User: The target is acyl carrier protein from Pectobacterium brasiliense.

Target sequence: MIDKKQLTDTIISIANSLDDNFSLVSSAQDTFSKMAIDSLGFVKLLVGIEERYQFEFDERDLDLSKYHTIEDLITTTYKYVNI

Starting binder sequence: SEEDEEEEEELEETEEELRELLRRLERRRDKKERAFRRLRESRDRLPGDEAEEFEERIREAERRMMNSVRRLIRMVEGLIRETEEELREVRARL

Modelled complex:
Amino acid sequence: MIDKKQLTDTIISIANSLDDNFSLVSSAQDTFSKMAIDSLGFVKLLVGIEERYQFEFDERDLDLSKYHTIEDLITTTYKYVNI
Amino acid sequence: SEEDEEEEEELEETEEELRELLRRLERRRDKKERAFRRLRESRDRLPGDEAEEFEERIREAERRMMNSVRRLIRMVEGLIRETEEELREVRARL
């Protein structure tokens, strides 16, 4: 079972490991637009999370427009990893 | 120009990353497709009412498990097409 702080730290770490696609992520409240994330960066982040936690996002959770901040993605991910 | 050559290199790197990601997703999809084929082979060995019930469960699982990976593949394929179009434009300027 993963608590939300641990999940937050891990997702921020995954995002920062994608160097060329992200500005430095420092907070869960950072917006995707502030980080200048393009579609490639978003897809790499989603797949990175899926591989790290061994689950697959439902089709409706794959839409970038659904997410404003990293926290929105963390909240969605939390539903999958805390079963 | 030097700017165009740099843009070409960046786009080539992007395409390589996208194709690598596509290969990973395609392997994920192919594994799932093989698993569902094997389940349907098992279905074919069951009596009719059991086979029908099993097929309903297979179909529901297949829909849930395949829709997501197929959407990811379509997204990556779209990004590759955009990148290739940009490369054609840059190369025409060189």

All structures and effects discussed here come from a prediction model, and real binding may differ.

What does the binder mutation K32R do?

Expert: It is predicted to impair binding severely. The binder's K32 forms a salt bridge with the target's E56, but with arginine there is no reliable pose. The positive charge is retained, so charge cannot explain the loss. The starting design remains the baseline, the best design so far.

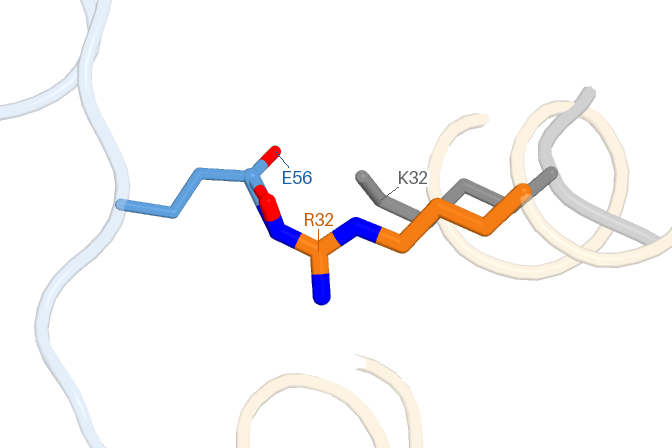
K32R beside the target's E56, with the old side chain in gray, the new one in orange and target residues in blue. Each close-up shows one of several predicted models, with close polar atoms joined by dashes; the text counts only contacts that most of the models share.

User: How about L21F?

Expert: This variant is predicted to impair binding. L21 rests against the target's V47, and phenylalanine reaches both V43 and V47. Although it touches more of this hydrophobic patch, the rigid ring may fit less comfortably than leucine. The baseline keeps L21.

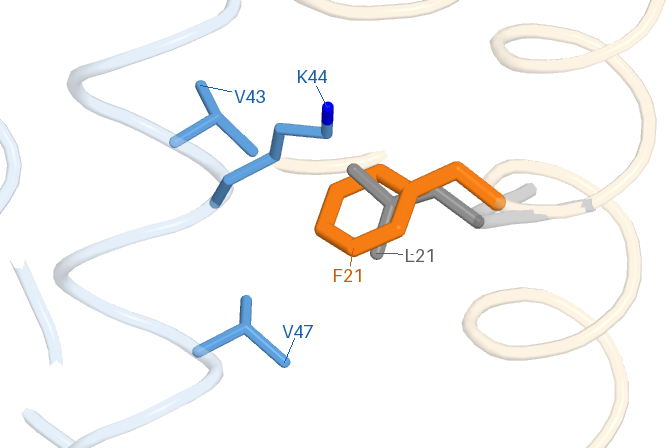
L21F with the target's V43, K44 and V47.

User: What happens with K32T?

Expert: Binding is predicted to be greatly impaired. Lysine's salt bridge to the target's E56 gives way to an uncertain placement of the whole binder. Threonine is short and uncharged, so it probably cannot hold that glutamate. K32 stays.

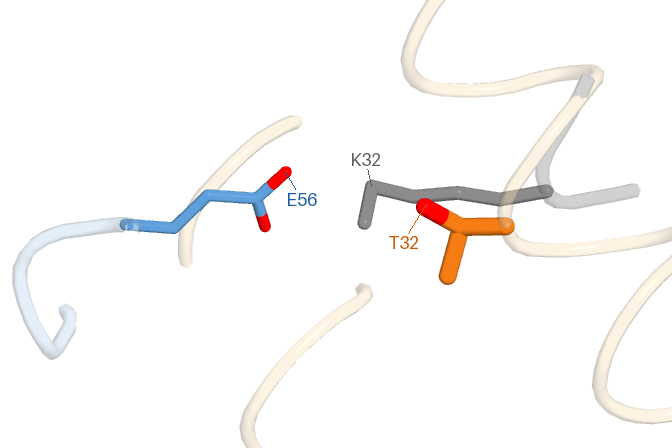
K32T and the target's E56.

User: And L18A?

Expert: L18A is predicted to improve binding. Alanine still sits against the target's L40, as leucine did. On the binder's second helix, S68 gains a hydrogen bond to the backbone of the target's E59, and M75 now meets the target's L64. A smaller side chain on the first helix may let the binder settle more snugly. This variant becomes the baseline.

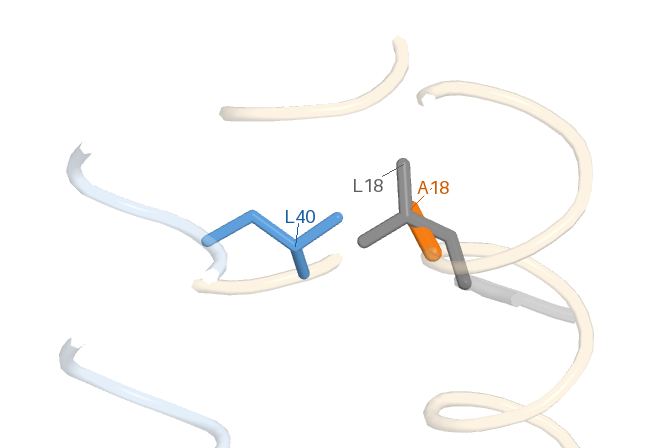
L18A next to the target's L40.

User: What does R24Y do on that baseline?

Expert: It is predicted to leave binding about the same. R24 makes a salt bridge with the target's E51, whereas tyrosine hydrogen bonds to E51 and lies against it and V47. Those contacts seem to compensate for the missing charge, but the mutation is not carried forward.

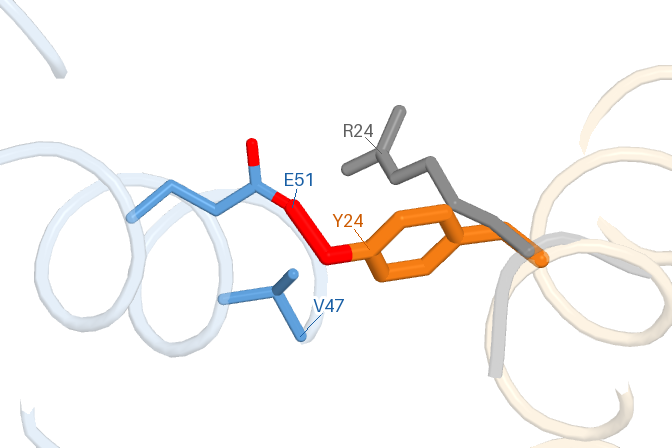
R24Y with the target's V47 and E51.

User: What if L21M, R24Y, R28N and L72N are combined?

Expert: Together they are predicted to impair binding sharply, and no dependable pose emerges. In the baseline, L21 and L72 cover the target's V43, V47 and L62, while R24 and R28 pair with its E50, E51 and E56. R24Y was tolerated alone, but the other mutations cannot be judged separately. The baseline stands.

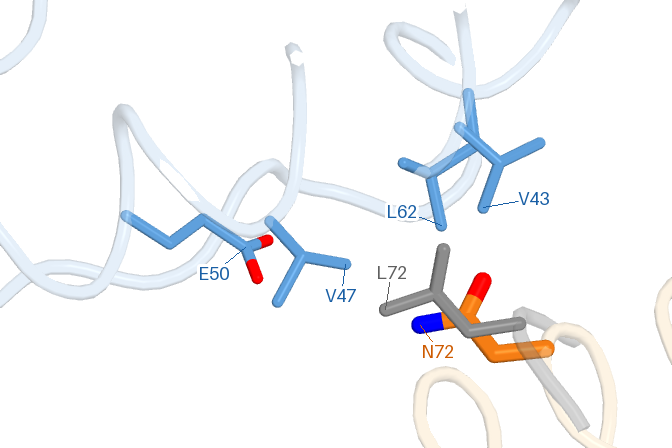
L72N near the target's V43, V47, E50 and L62, with the variant overlaid on the earlier pose.

User: How does a variant with E60D, M65R, R71E and M75R fare?

Expert: Predicted binding is essentially unchanged. R71E gives up a hydrogen bond to the backbone of the target's E59 and puts a negative charge beside that glutamate. M75R trades contact with the target's L64 for a salt bridge to D63, plus packing and a backbone hydrogen bond at L62. Binder positions 60 and 65 contribute little contact before or after.

Elsewhere, the binder's S68 loses its bond to E59, its L72 leaves V47, and its E17 approaches the target's similarly charged D19. Gains and losses may cancel, and none of these mutations is kept.

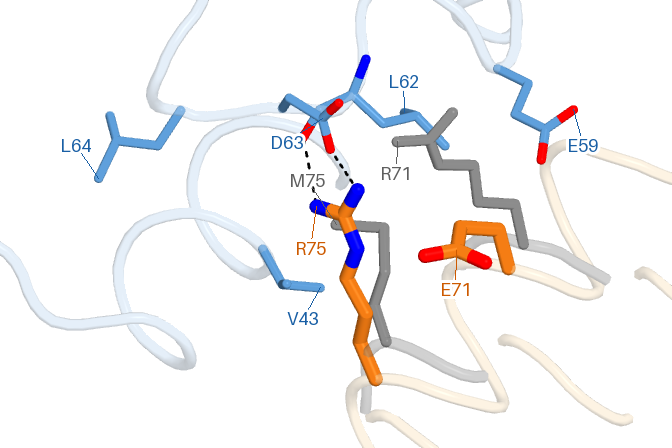
R71E and M75R with the target's V43, E59, L62, D63 and L64.

User: What about K32H with N67Y?

Expert: The pair is predicted to make little difference to binding. Histidine replaces the salt bridge to the target's E56 with a hydrogen bond, and position 67 only grazes the target's E59 either way. The binder's S68 loses its bond to the E59 backbone. A neutral hydrogen bond to E56 may suffice in this setting, though the baseline is unchanged.

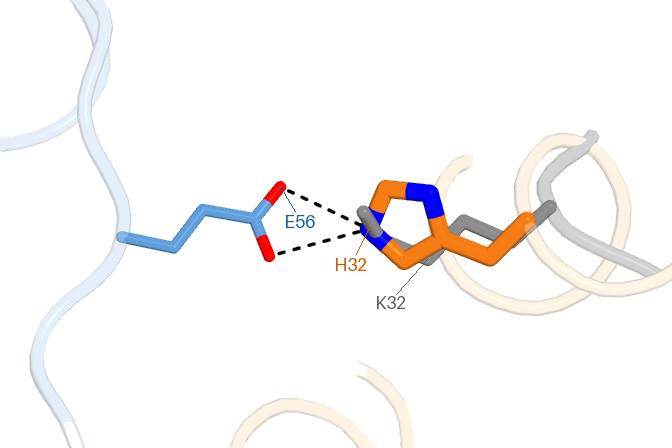
K32H beside the target's E56.

User: And A18L, K32R, L72A and L79H together?

Expert: They are predicted to impair binding heavily, leaving the pose unresolved. The variant reverses the helpful L18A and repeats K32R at the target's E56. It also removes the leucines that meet the target's V47 and L62 (binder L72) and its S39 and L40 (binder L79). Any of these could contribute, and all are discarded.

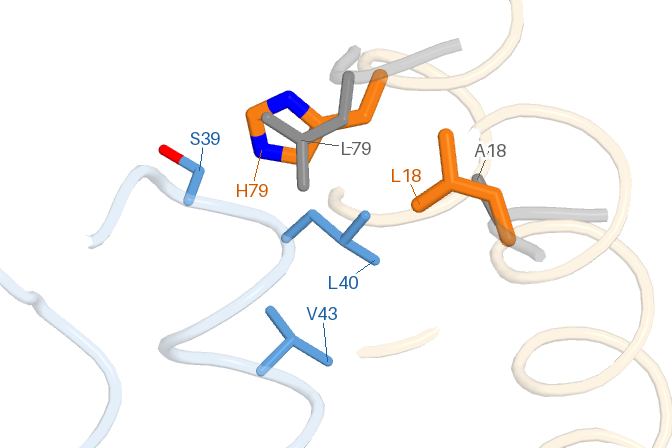
L79H and A18L with the target's S39, L40 and V43.

User: What does K32T do now that the baseline carries L18A?

Expert: It is again predicted to impair binding, though less drastically. Threonine makes no lasting contact with the target, so the E56 salt bridge disappears, as does the bond from the binder's S68 to the E59 backbone. Alanine at 18 may cushion the loss, but K32 is retained.

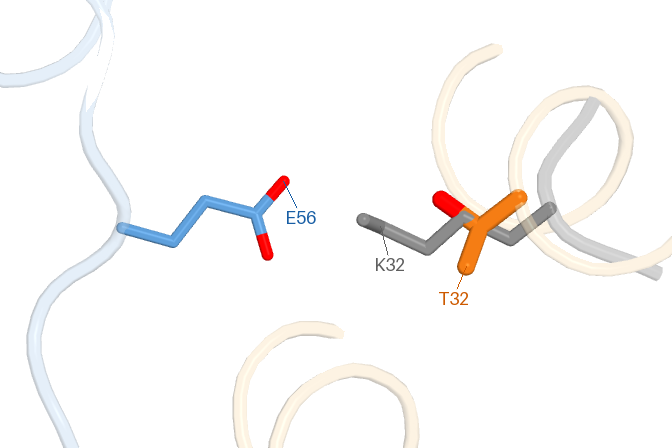
K32T near the target's E56.

User: How about R28A, K32Q, N67A and V76I?

Expert: This set is predicted to impair binding greatly, with no trustworthy pose. R28 and K32 supplied the salt bridges to the target's E50 and E56, whereas N67 and V76 only brushed its E59 and V43. Removing both positive charges is a plausible cause, though this variant cannot establish it. The baseline holds.

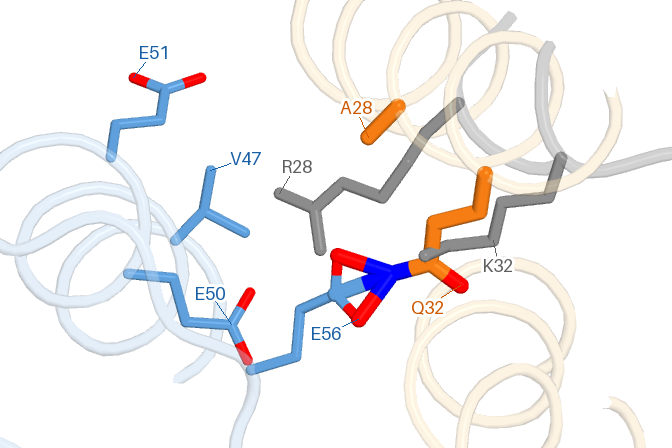
R28A and K32Q with the target's V47, E50, E51 and E56.

User: What happens with S68G and R71K?

Expert: These mutations are predicted to improve binding. S68 hydrogen bonded to the backbone of the target's F57 and E59, while glycine only skims those residues and L62. Lysine at 71 still lies against the target's E59 and L62, without arginine's backbone hydrogen bond. The contacts do not explain the gain, although slimmer side chains might ease the helix against this stretch. Both mutations enter the baseline.

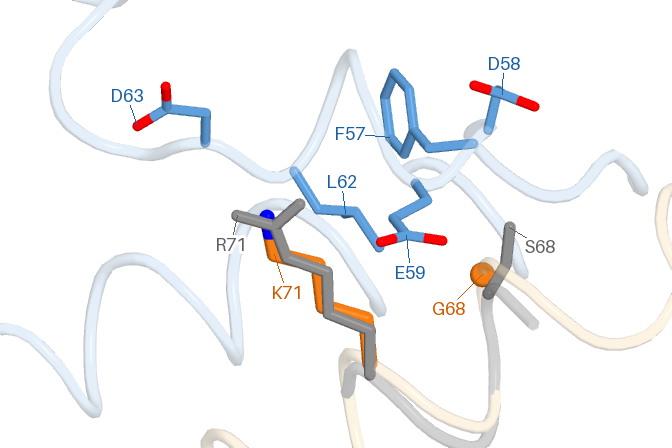
R71K and S68G with the target's F57, D58, E59, L62 and D63.

User: What about A35R, D49G, M65R and L79F?

Expert: This variant is predicted to improve binding. L79 touched the target's S39 and L40, and phenylalanine rests on L40. Binder positions 35 and 49 have no stable target contact, and 65 still only grazes E56.

The binder's K71 gains a salt bridge with the target's D63, and its M75 moves from L64 onto F42 and V43. Its L72 leaves V47, and its R28 loses packing against E56 while keeping the salt bridge. Better hydrophobic seating or added positive charge facing an acidic target could help, but no single mutation can be credited. All four join the baseline.

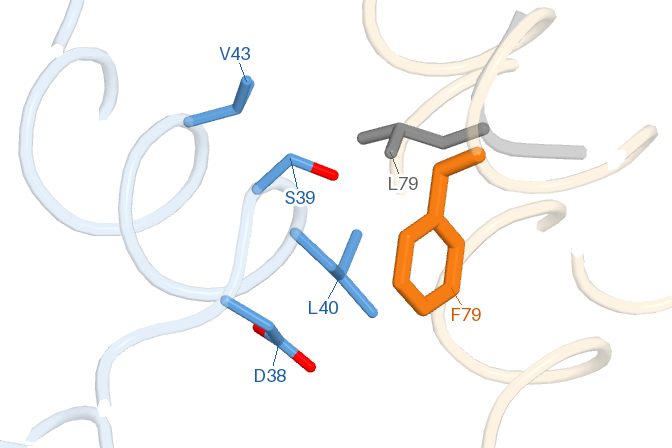
L79F with the target's D38, S39, L40 and V43.

User: And L72S?

Expert: Binding is predicted to be impaired. Leucine lies against the target's V43 and L62, while the small, polar serine scarcely reaches L62. The binder's N67 gains hydrogen bonds to the target's D58 and E59 backbone, and its K32 leans on E56, but these apparently cannot replace the hydrophobic contact. L72 stays.

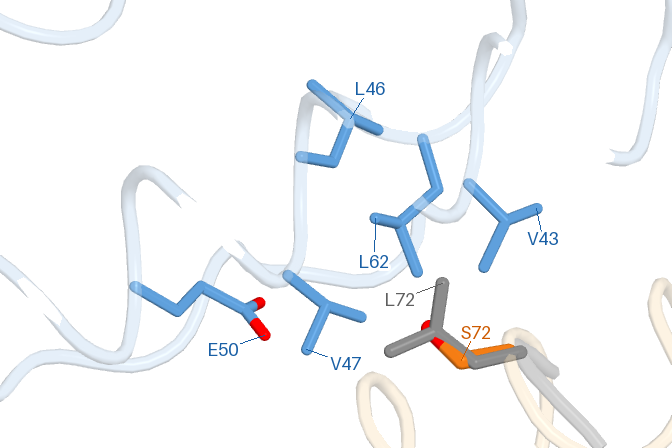
L72S with the target's V43, L46, V47, E50 and L62.

User: What does R28Q do?

Expert: R28Q is predicted to impair binding. In this baseline, arginine forms salt bridges with the target's E50, E51 and E56, whereas glutamine makes only faint contact with E51. A shorter, neutral side chain seems unable to serve this acidic cluster, so the baseline keeps R28.

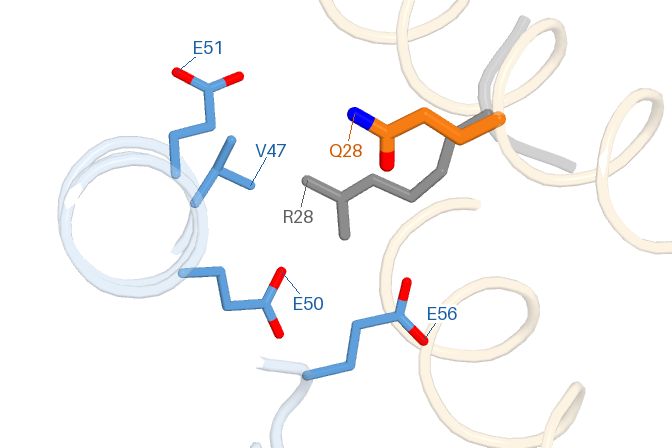
R28Q with the target's V47, E50, E51 and E56.

User: How does L21R fare?

Expert: It is predicted to impair binding severely. Leucine sat on the target's V43, but arginine finds no steady partner and the binder shifts. Salt bridges from the binder's R24, R28 and K71 to the target's E51, E56 and D63, respectively, are lost. A charge probably suits this hydrophobic spot poorly, even on an acidic target. L21 remains.

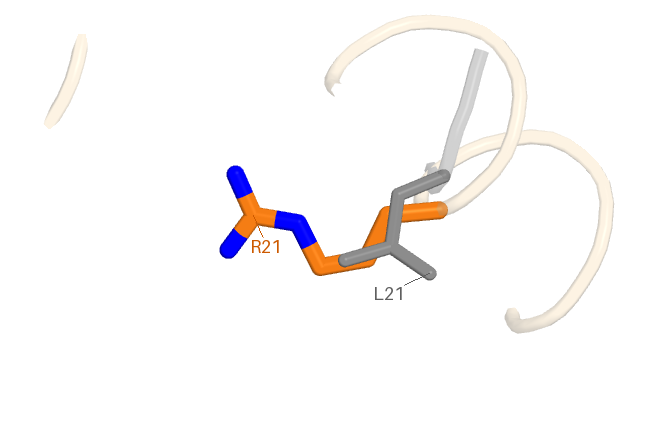
L21R, with the old binder overlaid on the new pose and no target residue near enough to draw.

User: What about E17I, R24T, R28Y and K71R?

Expert: A large impairment of binding is predicted, and the binder has no convincing placement. Each original residue made salt bridges to the target: E17 with K44, R24 with E51, R28 with E50, E51 and E56, and K71 with D63. Only K71R preserves its charge. The combined loss of charge pairing may be responsible, and the baseline is unchanged.

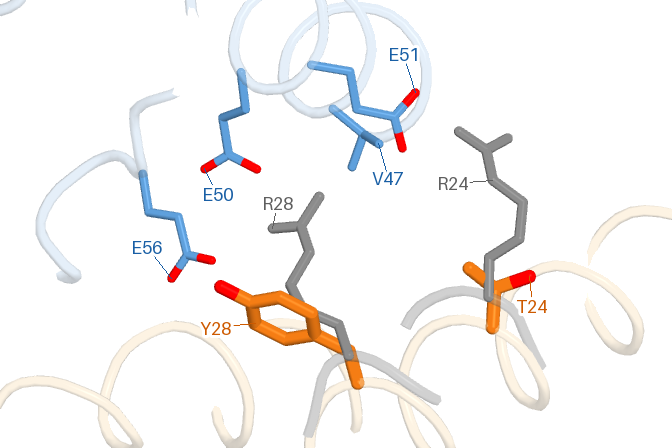
R28Y and R24T near the target's V47, E50, E51 and E56, with the variant overlaid on the earlier pose.

User: And L25R, K32G, M75V and F79Y?

Expert: This combination is predicted to impair binding greatly. L25 hardly touched the target's V47, while arginine lies against it and pairs with E50 and E51. However, glycine at 32 abandons the target's E56, and valine at 75 keeps V43 but loses F42. Tyrosine at 79 stays on L40.

The binder's L21 and V76 also lose V43, and its R28 loses E50, despite some new packing on the target's E56 and D58. The added salt bridges seem not to offset these losses, so nothing is kept.

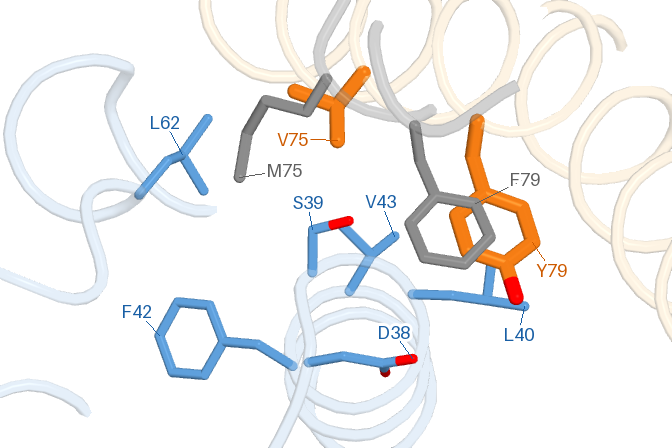
F79Y and M75V with the target's D38, S39, L40, F42, V43 and L62.

User: What does M75F do?

Expert: It is predicted to impair binding. Methionine contacts the target's F42 and V43, while phenylalanine meets S39, V43 and L64. The binder's K71 and R74 lose their salt bridges to D63 and E59, and its V76 loses V43. The stiff ring may disturb neighbors that a flexible chain accommodates. M75 stays.

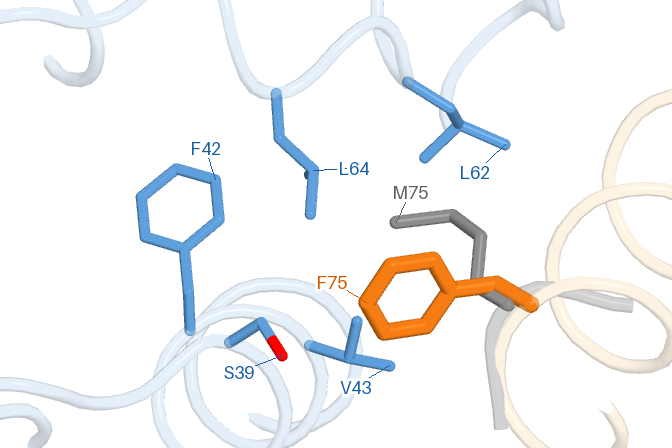
M75F with the target's S39, F42, V43, L62 and L64.

User: Which design is best overall, and what does this target want from a binder?

Expert: The best design carries L18A, A35R, D49G, M65R, S68G, R71K and L79F. It is predicted to bind far better than the start, with a confidently modelled interface.

Final sequence: SEEDEEEEEELEETEEEARELLRRLERRRDKKERRFRRLRESRDRLPGGEAEEFEERIREAERRRMNGVRKLIRMVEGFIRETEEELREVRARL

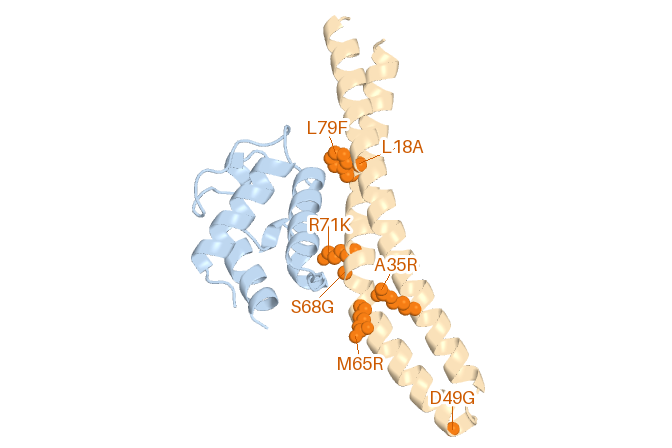
The final complex, with the target in pale blue, the binder in pale orange and side chains that differ from the start as orange spheres.

The predictions favor a closely fitted hydrophobic center. The binder's L21, L72, M75 and V76 gather around the target's V43, with L72 also reaching L62 and M75 reaching F42. At the target's L40, a small alanine at binder position 18 is preferred to leucine, and F79 lies alongside.

Around this center they favor complementary charges. The binder's R28 and K32 hold the target's E56, with R28 also engaging E50 and E51. The binder's R24 pairs with E51, K71 with D63, R74 with E59 and E17 with K44. Tyrosine is tolerated at 24, as is histidine at 32 alongside N67Y. G68 and K71 are supported only as a pair, and F79 only within its group of mutations.

The predictions disfavor phenylalanine at 21 or 75, arginine at 21, serine at 72, glutamine at 28, threonine or even arginine at 32, and removing several salt bridges at once.